Editing a nanobody against a WGR domain-containing protein

The target was a WGR domain-containing protein from Methylobacterium tardum.

Target sequence: MQSQCVTYRVLERLDGRFDIEVTGTNGFTVQREGFTSVTEADAALRDLRAALSIRRWHLVPQGGPALA

Starting nanobody, numbered sequentially along the chain: QVQLVESGGGLVQAGGSLRLSCAASGRTSSDYAMGWFRQAPGKEREFVAAIRLSDGTTYYADSVKGRFTISRDNAKNTVYLQMNSLKPEDTAVYYCAAAWLRASTYRHELPYLYWGQGTQVTVSS

In silico complex, binder last:
């Protein structure tokens, strides 16, 4: 079983809400939508990172630090 | 937090039927889909079936189409997998999973954050 990296970004909608977008190694993309603040989205990202790490998936920001 | 508890597994002869249940507790209204995956010894976990909770759209692996049916309780906290015409190759631990993330398809593992402990299904020839 190998560790994998998945990337995320936080997108601001026209109505001022925020969405989390996560992209897998094959380009498959999933979303959680409608956060009312960046603080709420950041809290959800912490929970998401923890849940994914149990499955050996490492959540990293899109365009963040280079990964080996 | 969402907790998932599977039940209904067991030993059955080839050609027989079983019905698996998955009870979800916690914040199930935030889930986009519920699904079933299975893992046989020495193999990778594979997708079996899923149901999108918003509209009831179902998804099936090719290997189970026509034999398995996924459905949900009207209360939206329980999903079922009716397994008919069982074959020895269906022997596996079956896991229920809940998708916290929205996806274009629920056949991939990525949208599923919450997983049950699994229930054993054994199909004897």
């Amino acid at each position: 079983m190998q560790s994998q990296c998945v990337t995320y970004r936080v997108l601001e909608r026209l109505d001022g809400r925020f969405d989390i977008e996560v992209t897998g190694t094959n380009g498959f993309t999933v979303q959680r939508e409608g956060f009312t603040s960046v603080t709420e989205a950041d809290a959800a990202l912490r929970d998401l990172r923890a849940a994914l790490s149990i499955r050996r998936w490492h959540l990293v920001p899109q365009g963040g630090p280079a990964l080996a | 937090q969402v907790q998932l508890v599977e039940s209904g597994g067991g030993l059955v002869q080839a050609g027989g039927s079983l019905r698996l249940s998955c009870a979800a507790s916690g914040r199930t209204s935030s889930d986009y889909a519920m699904g079933w995956f299975r893992q046989a010894p020495g193999k990778e976990r594979e997708f079996v079936a899923a149901i999108r909770l918003s509209d009831g759209t179902t998804y099936y692996a090719d290997s189970v189409k026509g034999r398995f049916t996924i459905s949900r309780d009207n209360a939206k906290n329980t999903v079922y997998l009716q397994m008919n015409s069982l074959k020895p190759e269906d022997t596996a631990v079956y896991y229920c999973a809940a998708a916290w993330l929205r996806a274009s398809t629920y056949r991939h593992e990525l949208p599923y954050l919450y997983w049950g402990q699994g229930t054993q299904v054994t199909v004897s020839s």

All structures and changes in binding described here were predicted by computation, not observed in experiments.

Trial 1 made S30F, R102P and P111T together (S30→F/R102→P/P111→T), and predicted binding was much weaker than for the starting design, which remained the reference. In the binder's CDR3, R102 had paired backbone to backbone with target Q31 and formed a salt bridge with E33, while P111 lay against target V30. S30, in CDR1, had a backbone hydrogen bond to target R32. The variant could not be placed reliably. Proline has neither a backbone NH nor a charge, making position 102 a plausible, though unisolated, cause.

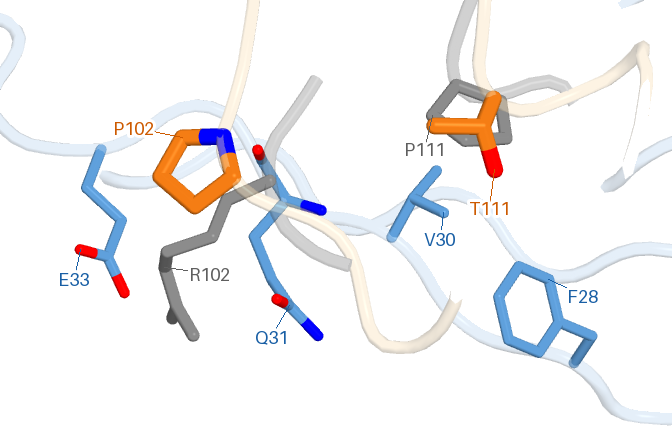
R102→P/P111→T overlaid on the reference pose near target F28, V30, Q31 and E33, with old side chains gray, new ones orange and target residues blue. These views use one predicted model apiece and draw its polar contacts as dashes; a bond that most other predictions lack is treated as absent in the text.

Trial 2, H108→V/L110→F, gave a far poorer predicted binder. Both CDR3 residues had rested on target F28, and L110 also reached V22, V30 and W57. No dependable binding mode emerged. Phenylalanine may have been the wrong shape for this hydrophobic patch, or the loss of the histidine ring may have mattered.

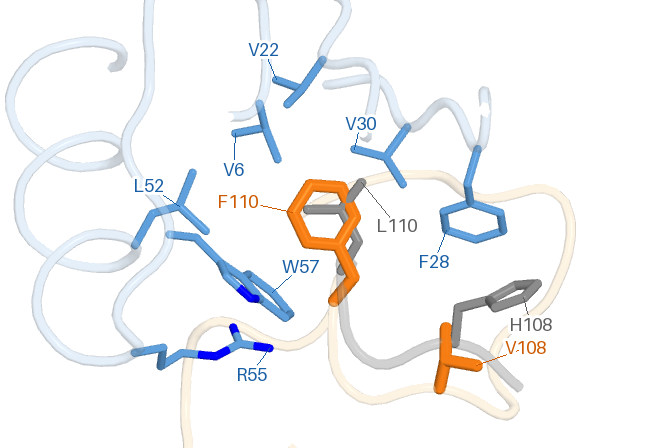
H108→V/L110→F beside target V22, F28, V30 and W57.

In trial 3, Y32→F/W100→Y was expected to reduce affinity sharply. Binder W100 had lain against target R32, F35 and A44, whereas binder Y32 only grazed target Q31 to E33. The new complex was too uncertain to read, but a tyrosine ring perhaps could not cover the surface that the larger indole had.

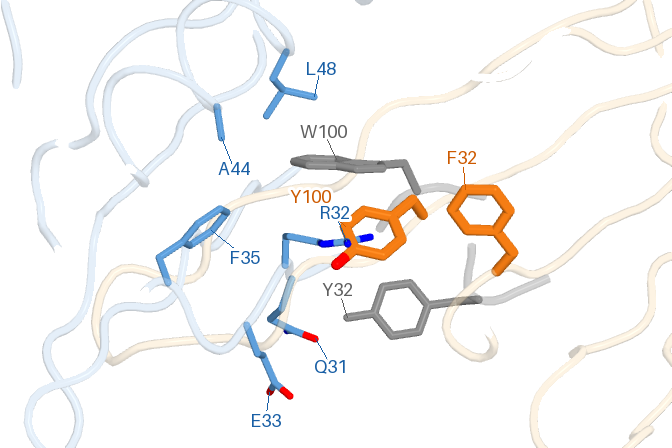
Y32→F/W100→Y overlaid on the reference pose, with target R32, F35 and A44.

Trial 4 introduced S30→D/T105→N, and the variant was predicted to bind more tightly. Binder D30 kept the backbone hydrogen bond to target R32, while N105 only brushed target F28, on which the threonine had packed. A negative charge near the arginine may have helped, but the contacts showed no clear gain. This design became the reference.

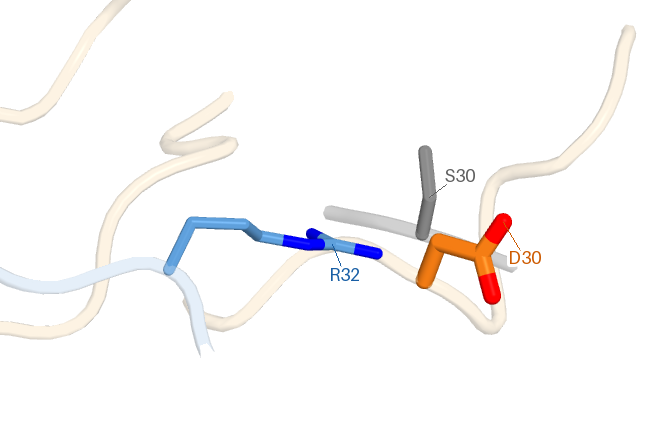
S30→D next to target R32.

With Y32→N/L110→A in trial 5, predicted binding was much weaker. Binder L110 had been seated against target V22, V30 and W57, while Y32 was marginal to the interface. The variant had no trustworthy placement. Alanine probably could not reach across leucine's hydrophobic patch, although losing the tyrosine could also have contributed.

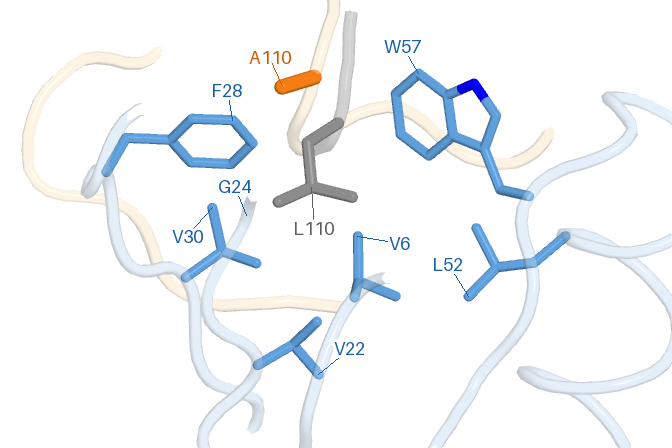
L110→A facing target V22, F28, V30 and W57.

Trial 6, L101→S/R102→N/E109→Y, was expected to reduce affinity greatly. Binder L101 had lain along the target strand from V30 to R32, R102 had paired with target E33, and E109 had met target R55 and W57. The new contacts could not be established. Removing a hydrophobic side chain and a positive charge together plausibly loosened the hold of CDR3 on that strand.

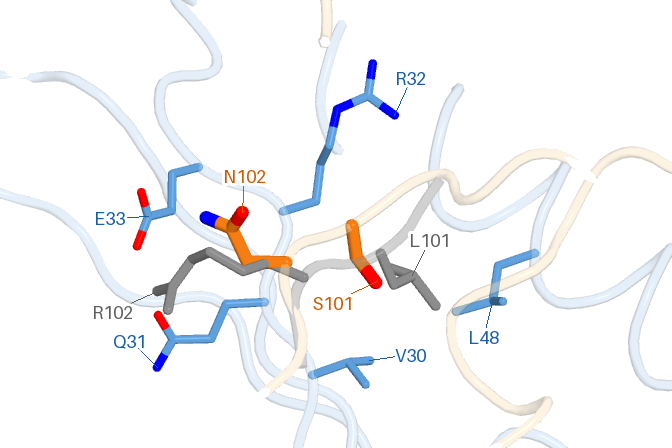
L101→S/R102→N along target V30, Q31, R32 and E33.

The trial 7 variant, N105→D/Y112→I, was predicted to bind far more weakly. Binder N105 had only skimmed target F28, and Y112 had made a backbone hydrogen bond to target R55. These modest contacts did not explain why the complex became so uncertain. A β-branched isoleucine or an added charge might have altered the shape of CDR3.

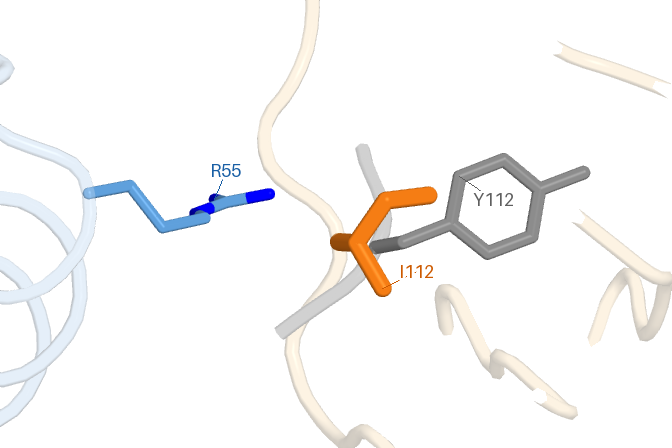
Y112→I overlaid on the reference pose beside target R55.

Trial 8 combined D30→S/L110→V and produced a much poorer predicted binder. No convincing pose remained in which to follow the contacts of binder D30 with target R32, or of L110 with the hydrophobic patch. Serine had been compatible with a defined interface in the starting design, so suspicion fell on valine, which is hydrophobic like leucine but shorter and branched closer to the backbone.

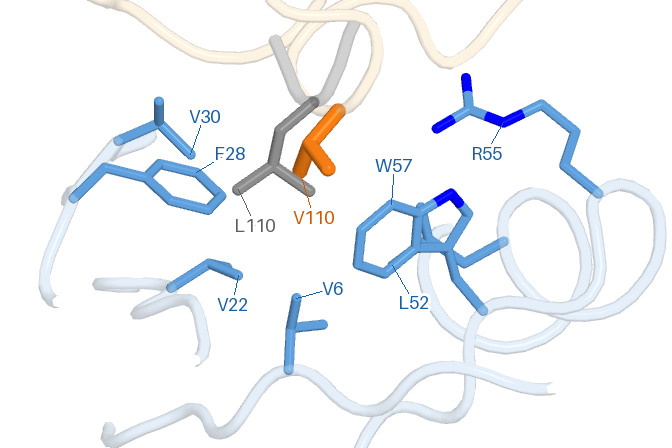
L110→V among target V22, F28, V30 and W57.

In trial 9, Y32→G/S104→G made predicted binding much weaker. Binder Y32 had lightly touched target Q31 and R32, as S104 had target F28. Neither glycine kept a persistent contact, and binder D30 lost its backbone hydrogen bond to target R32. Glycine adds flexibility, so the original residues may have helped hold the loops in shape despite touching little of the target.

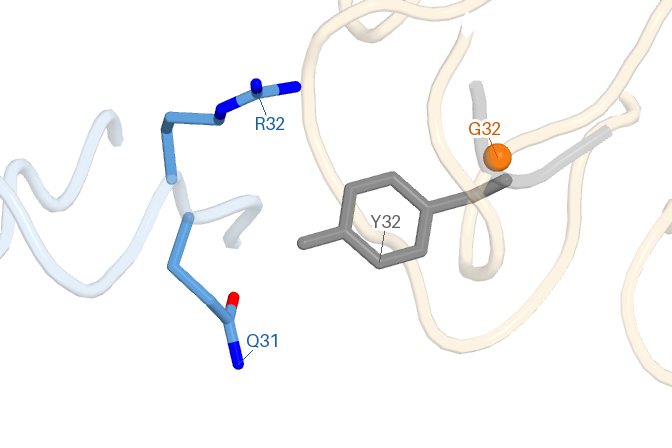
Y32→G near target Q31 and R32.

Trial 10, D30→Y/L101→I, was expected to reduce affinity substantially. Binder D30 had bonded to target R32 through the backbone, and L101 had covered target V30 to R32, but the variant's position was unresolved. Isoleucine's branching may have fitted the strand poorly, or the bulky tyrosine may have disturbed CDR1.

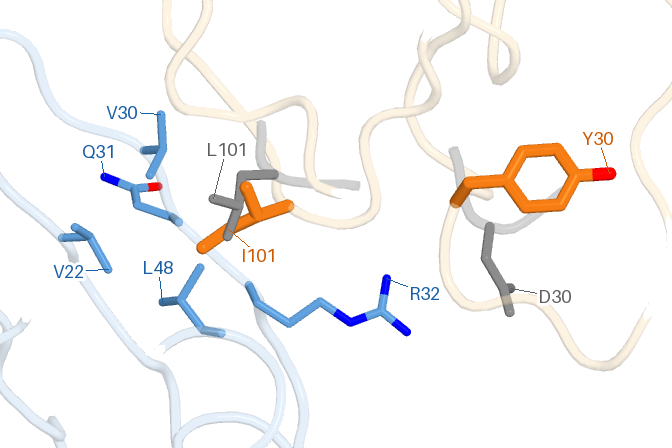
D30→Y/L101→I with target V30, Q31, R32 and L48.

Trial 11 brought in D31→L/L101→W and yielded a better predicted binder. W101 retained the leucine's contacts with target V30, Q31 and R32 and extended to I20, V22 and the helical L48. Binder position 31 had no lasting contact before or after. Elsewhere, binder P111 gained packing on target F28 and L113 on target D47, while hydrogen bonds from R102 to target Q31 and from E109 to target R55 were lost, along with the contact of L110 with target W57. The indole probably filled hydrophobic space between strands and helix, although it was never tested without L31. Both edits were carried forward.

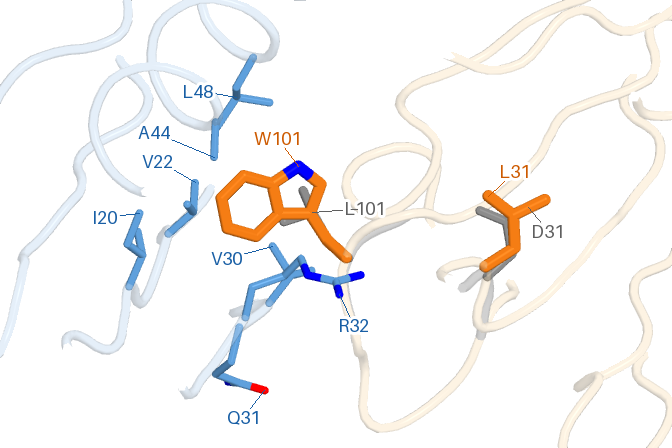
D31→L/L101→W with target I20, V22, V30, R32 and L48.

For N105→S/L110→D, in trial 12, predicted binding was far weaker than for the new reference. Binder L110 had contacted target V22, F28 and V30, whereas N105 hardly reached F28. The variant lacked a reliable pose. Burying a carboxylate among nonpolar side chains is costly, which made aspartate the likelier problem.

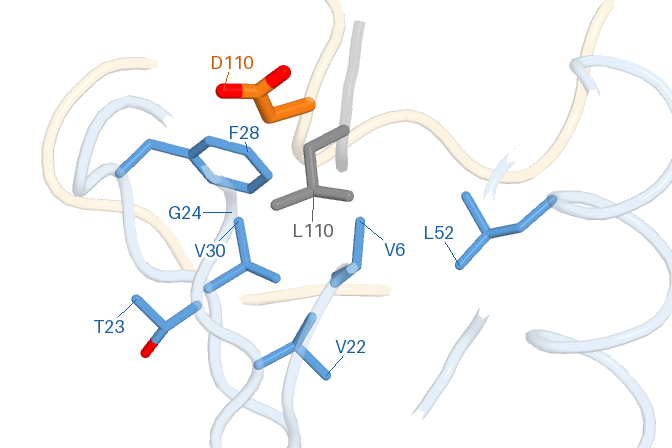
L110→D facing target V6, V22, F28, V30 and L52.

Trial 13, D30→M/E109→F/L113→A, was expected to enhance affinity. Binder position 109 exchanged a salt bridge with target R55 for packing against L52, I54, R55 and W57, around the end of the helix. M30 gave up the salt bridge that D30 had by then formed with target R32, but kept the packing and backbone hydrogen bond. A113 met target L48, where leucine had met D47. In the binder's framework, E44 gained a salt bridge with target R56, and R45 packed on target I54 and traded a like-charge approach to R55 for a backbone hydrogen bond. Binder W100 lost touch with target F35 and A44. Broader nonpolar coverage and the framework contacts plausibly outweighed the losses, though no single edit could be credited. This variant became the reference.

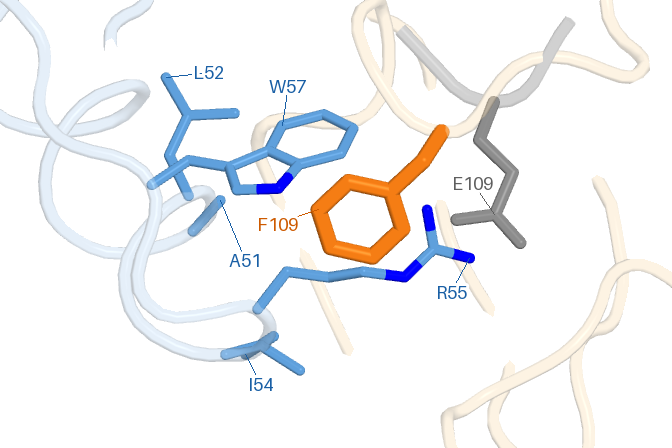
E109→F beside target L52, I54, R55 and W57.

Trial 14 tested A103→P/L110→Q/Y112→Q, a variant predicted to bind much more weakly. In the reference, binder L110 was surrounded by target V6, V22, F28, V30 and L52, with A103 on target F28 and Y112 just reaching target A51. The new arrangement was uncertain. A polar amide may have suited the leucine's site poorly, and proline may have strained the loop.

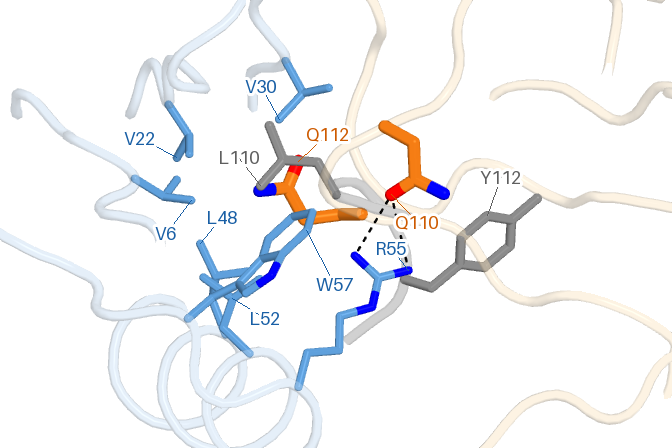
L110→Q/Y112→Q near target V6, V22, V30, L52 and R55.

In trial 15, Y32→F/L110→D/Y112→W gave a far poorer predicted binder. The binder's tyrosines had made only glancing contact, Y32 with target R32 and Y112 with target A51, while L110 sat within the hydrophobic patch. No credible complex was obtained. As in trial 12, charge at position 110 was a reasonable explanation, though the aromatic swaps could not be cleared.

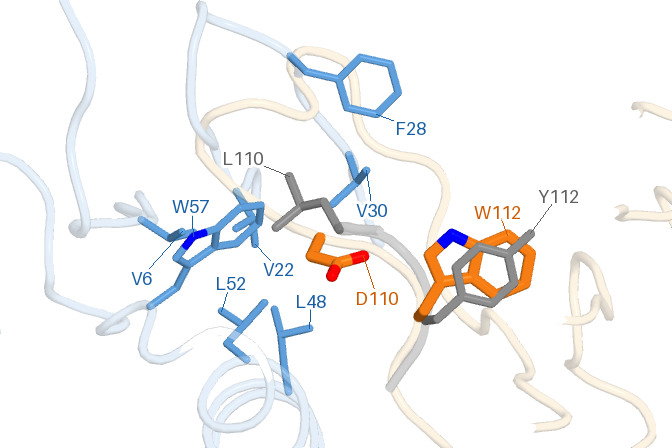
L110→D/Y112→W overlaid on the reference pose, with target V22, F28, V30, L48 and L52.

Trial 16, S104→N/L110→R, was expected to reduce affinity steeply. Binder S104 had been at the fringe of target F28, while L110 engaged that ring and its aliphatic neighbors. The variant could not be positioned with confidence. Arginine's length and charged tip presumably matched this site poorly, in keeping with a preference for leucine's shape as well as its hydrophobicity.

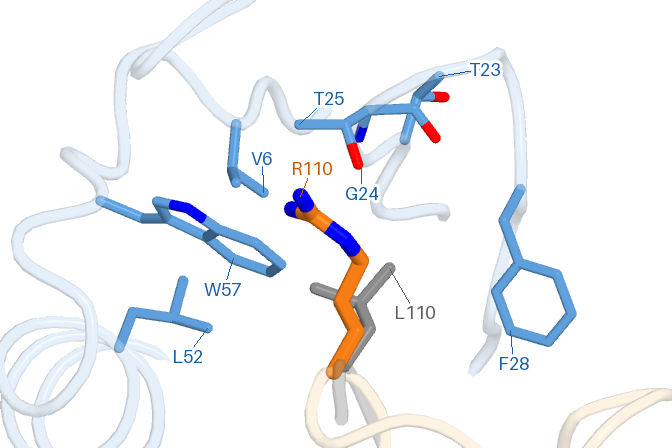
L110→R overlaid on the reference pose near target V6, F28, L52 and W57.

The best design was that of trial 13, which was predicted to bind far more tightly than the start and differed from it by S30→M/D31→L/L101→W/T105→N/E109→F/L113→A.

Final sequence: QVQLVESGGGLVQAGGSLRLSCAASGRTSMLYAMGWFRQAPGKEREFVAAIRLSDGTTYYADSVKGRFTISRDNAKNTVYLQMNSLKPEDTAVYYCAAAWWRASNYRHFLPYAYWGQGTQVTVSS

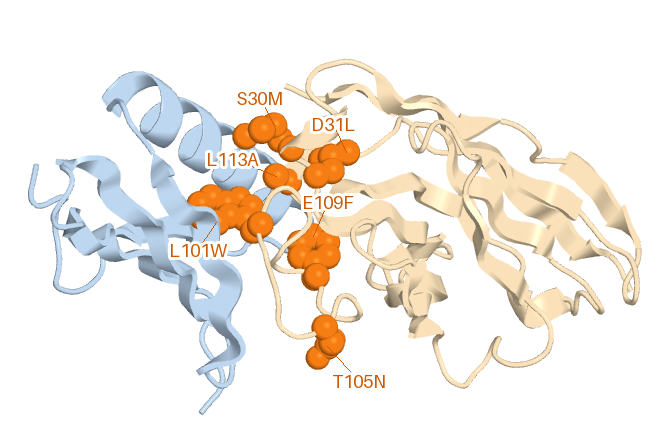
The whole final complex, with the target pale blue, the binder pale orange and side chains that differ from the start as orange spheres.

The predictions favored a binder whose CDR3 covered the hydrophobic surface between the target's strands and helix. That meant tryptophan at binder position 101, reaching target I20, V22, A44, L45 and L48, phenylalanine at 109 against target L52, I54 and W57, and leucine at 110 among target V6, V22, F28 and V30. Along the strand, they favored keeping binder W100 on target R32, and R102 for its backbone pairing with target Q31 and salt bridge to E33. Binder position 30 held its backbone hydrogen bond as serine, aspartate or methionine. Binder A113 and Y114, with framework E44, R45 and W115, completed the interface along the target helix and the loop after it.

The predictions disfavored every variant that replaced binder L110, whether with a smaller, aromatic, polar or charged residue. They also went against variants that altered W100 or R102, put serine or isoleucine at 101, added proline or glycine to the loops, or replaced the lightly contacting Y32 or Y112. Because edits always came in groups, each of these preferences remained an inference from combinations.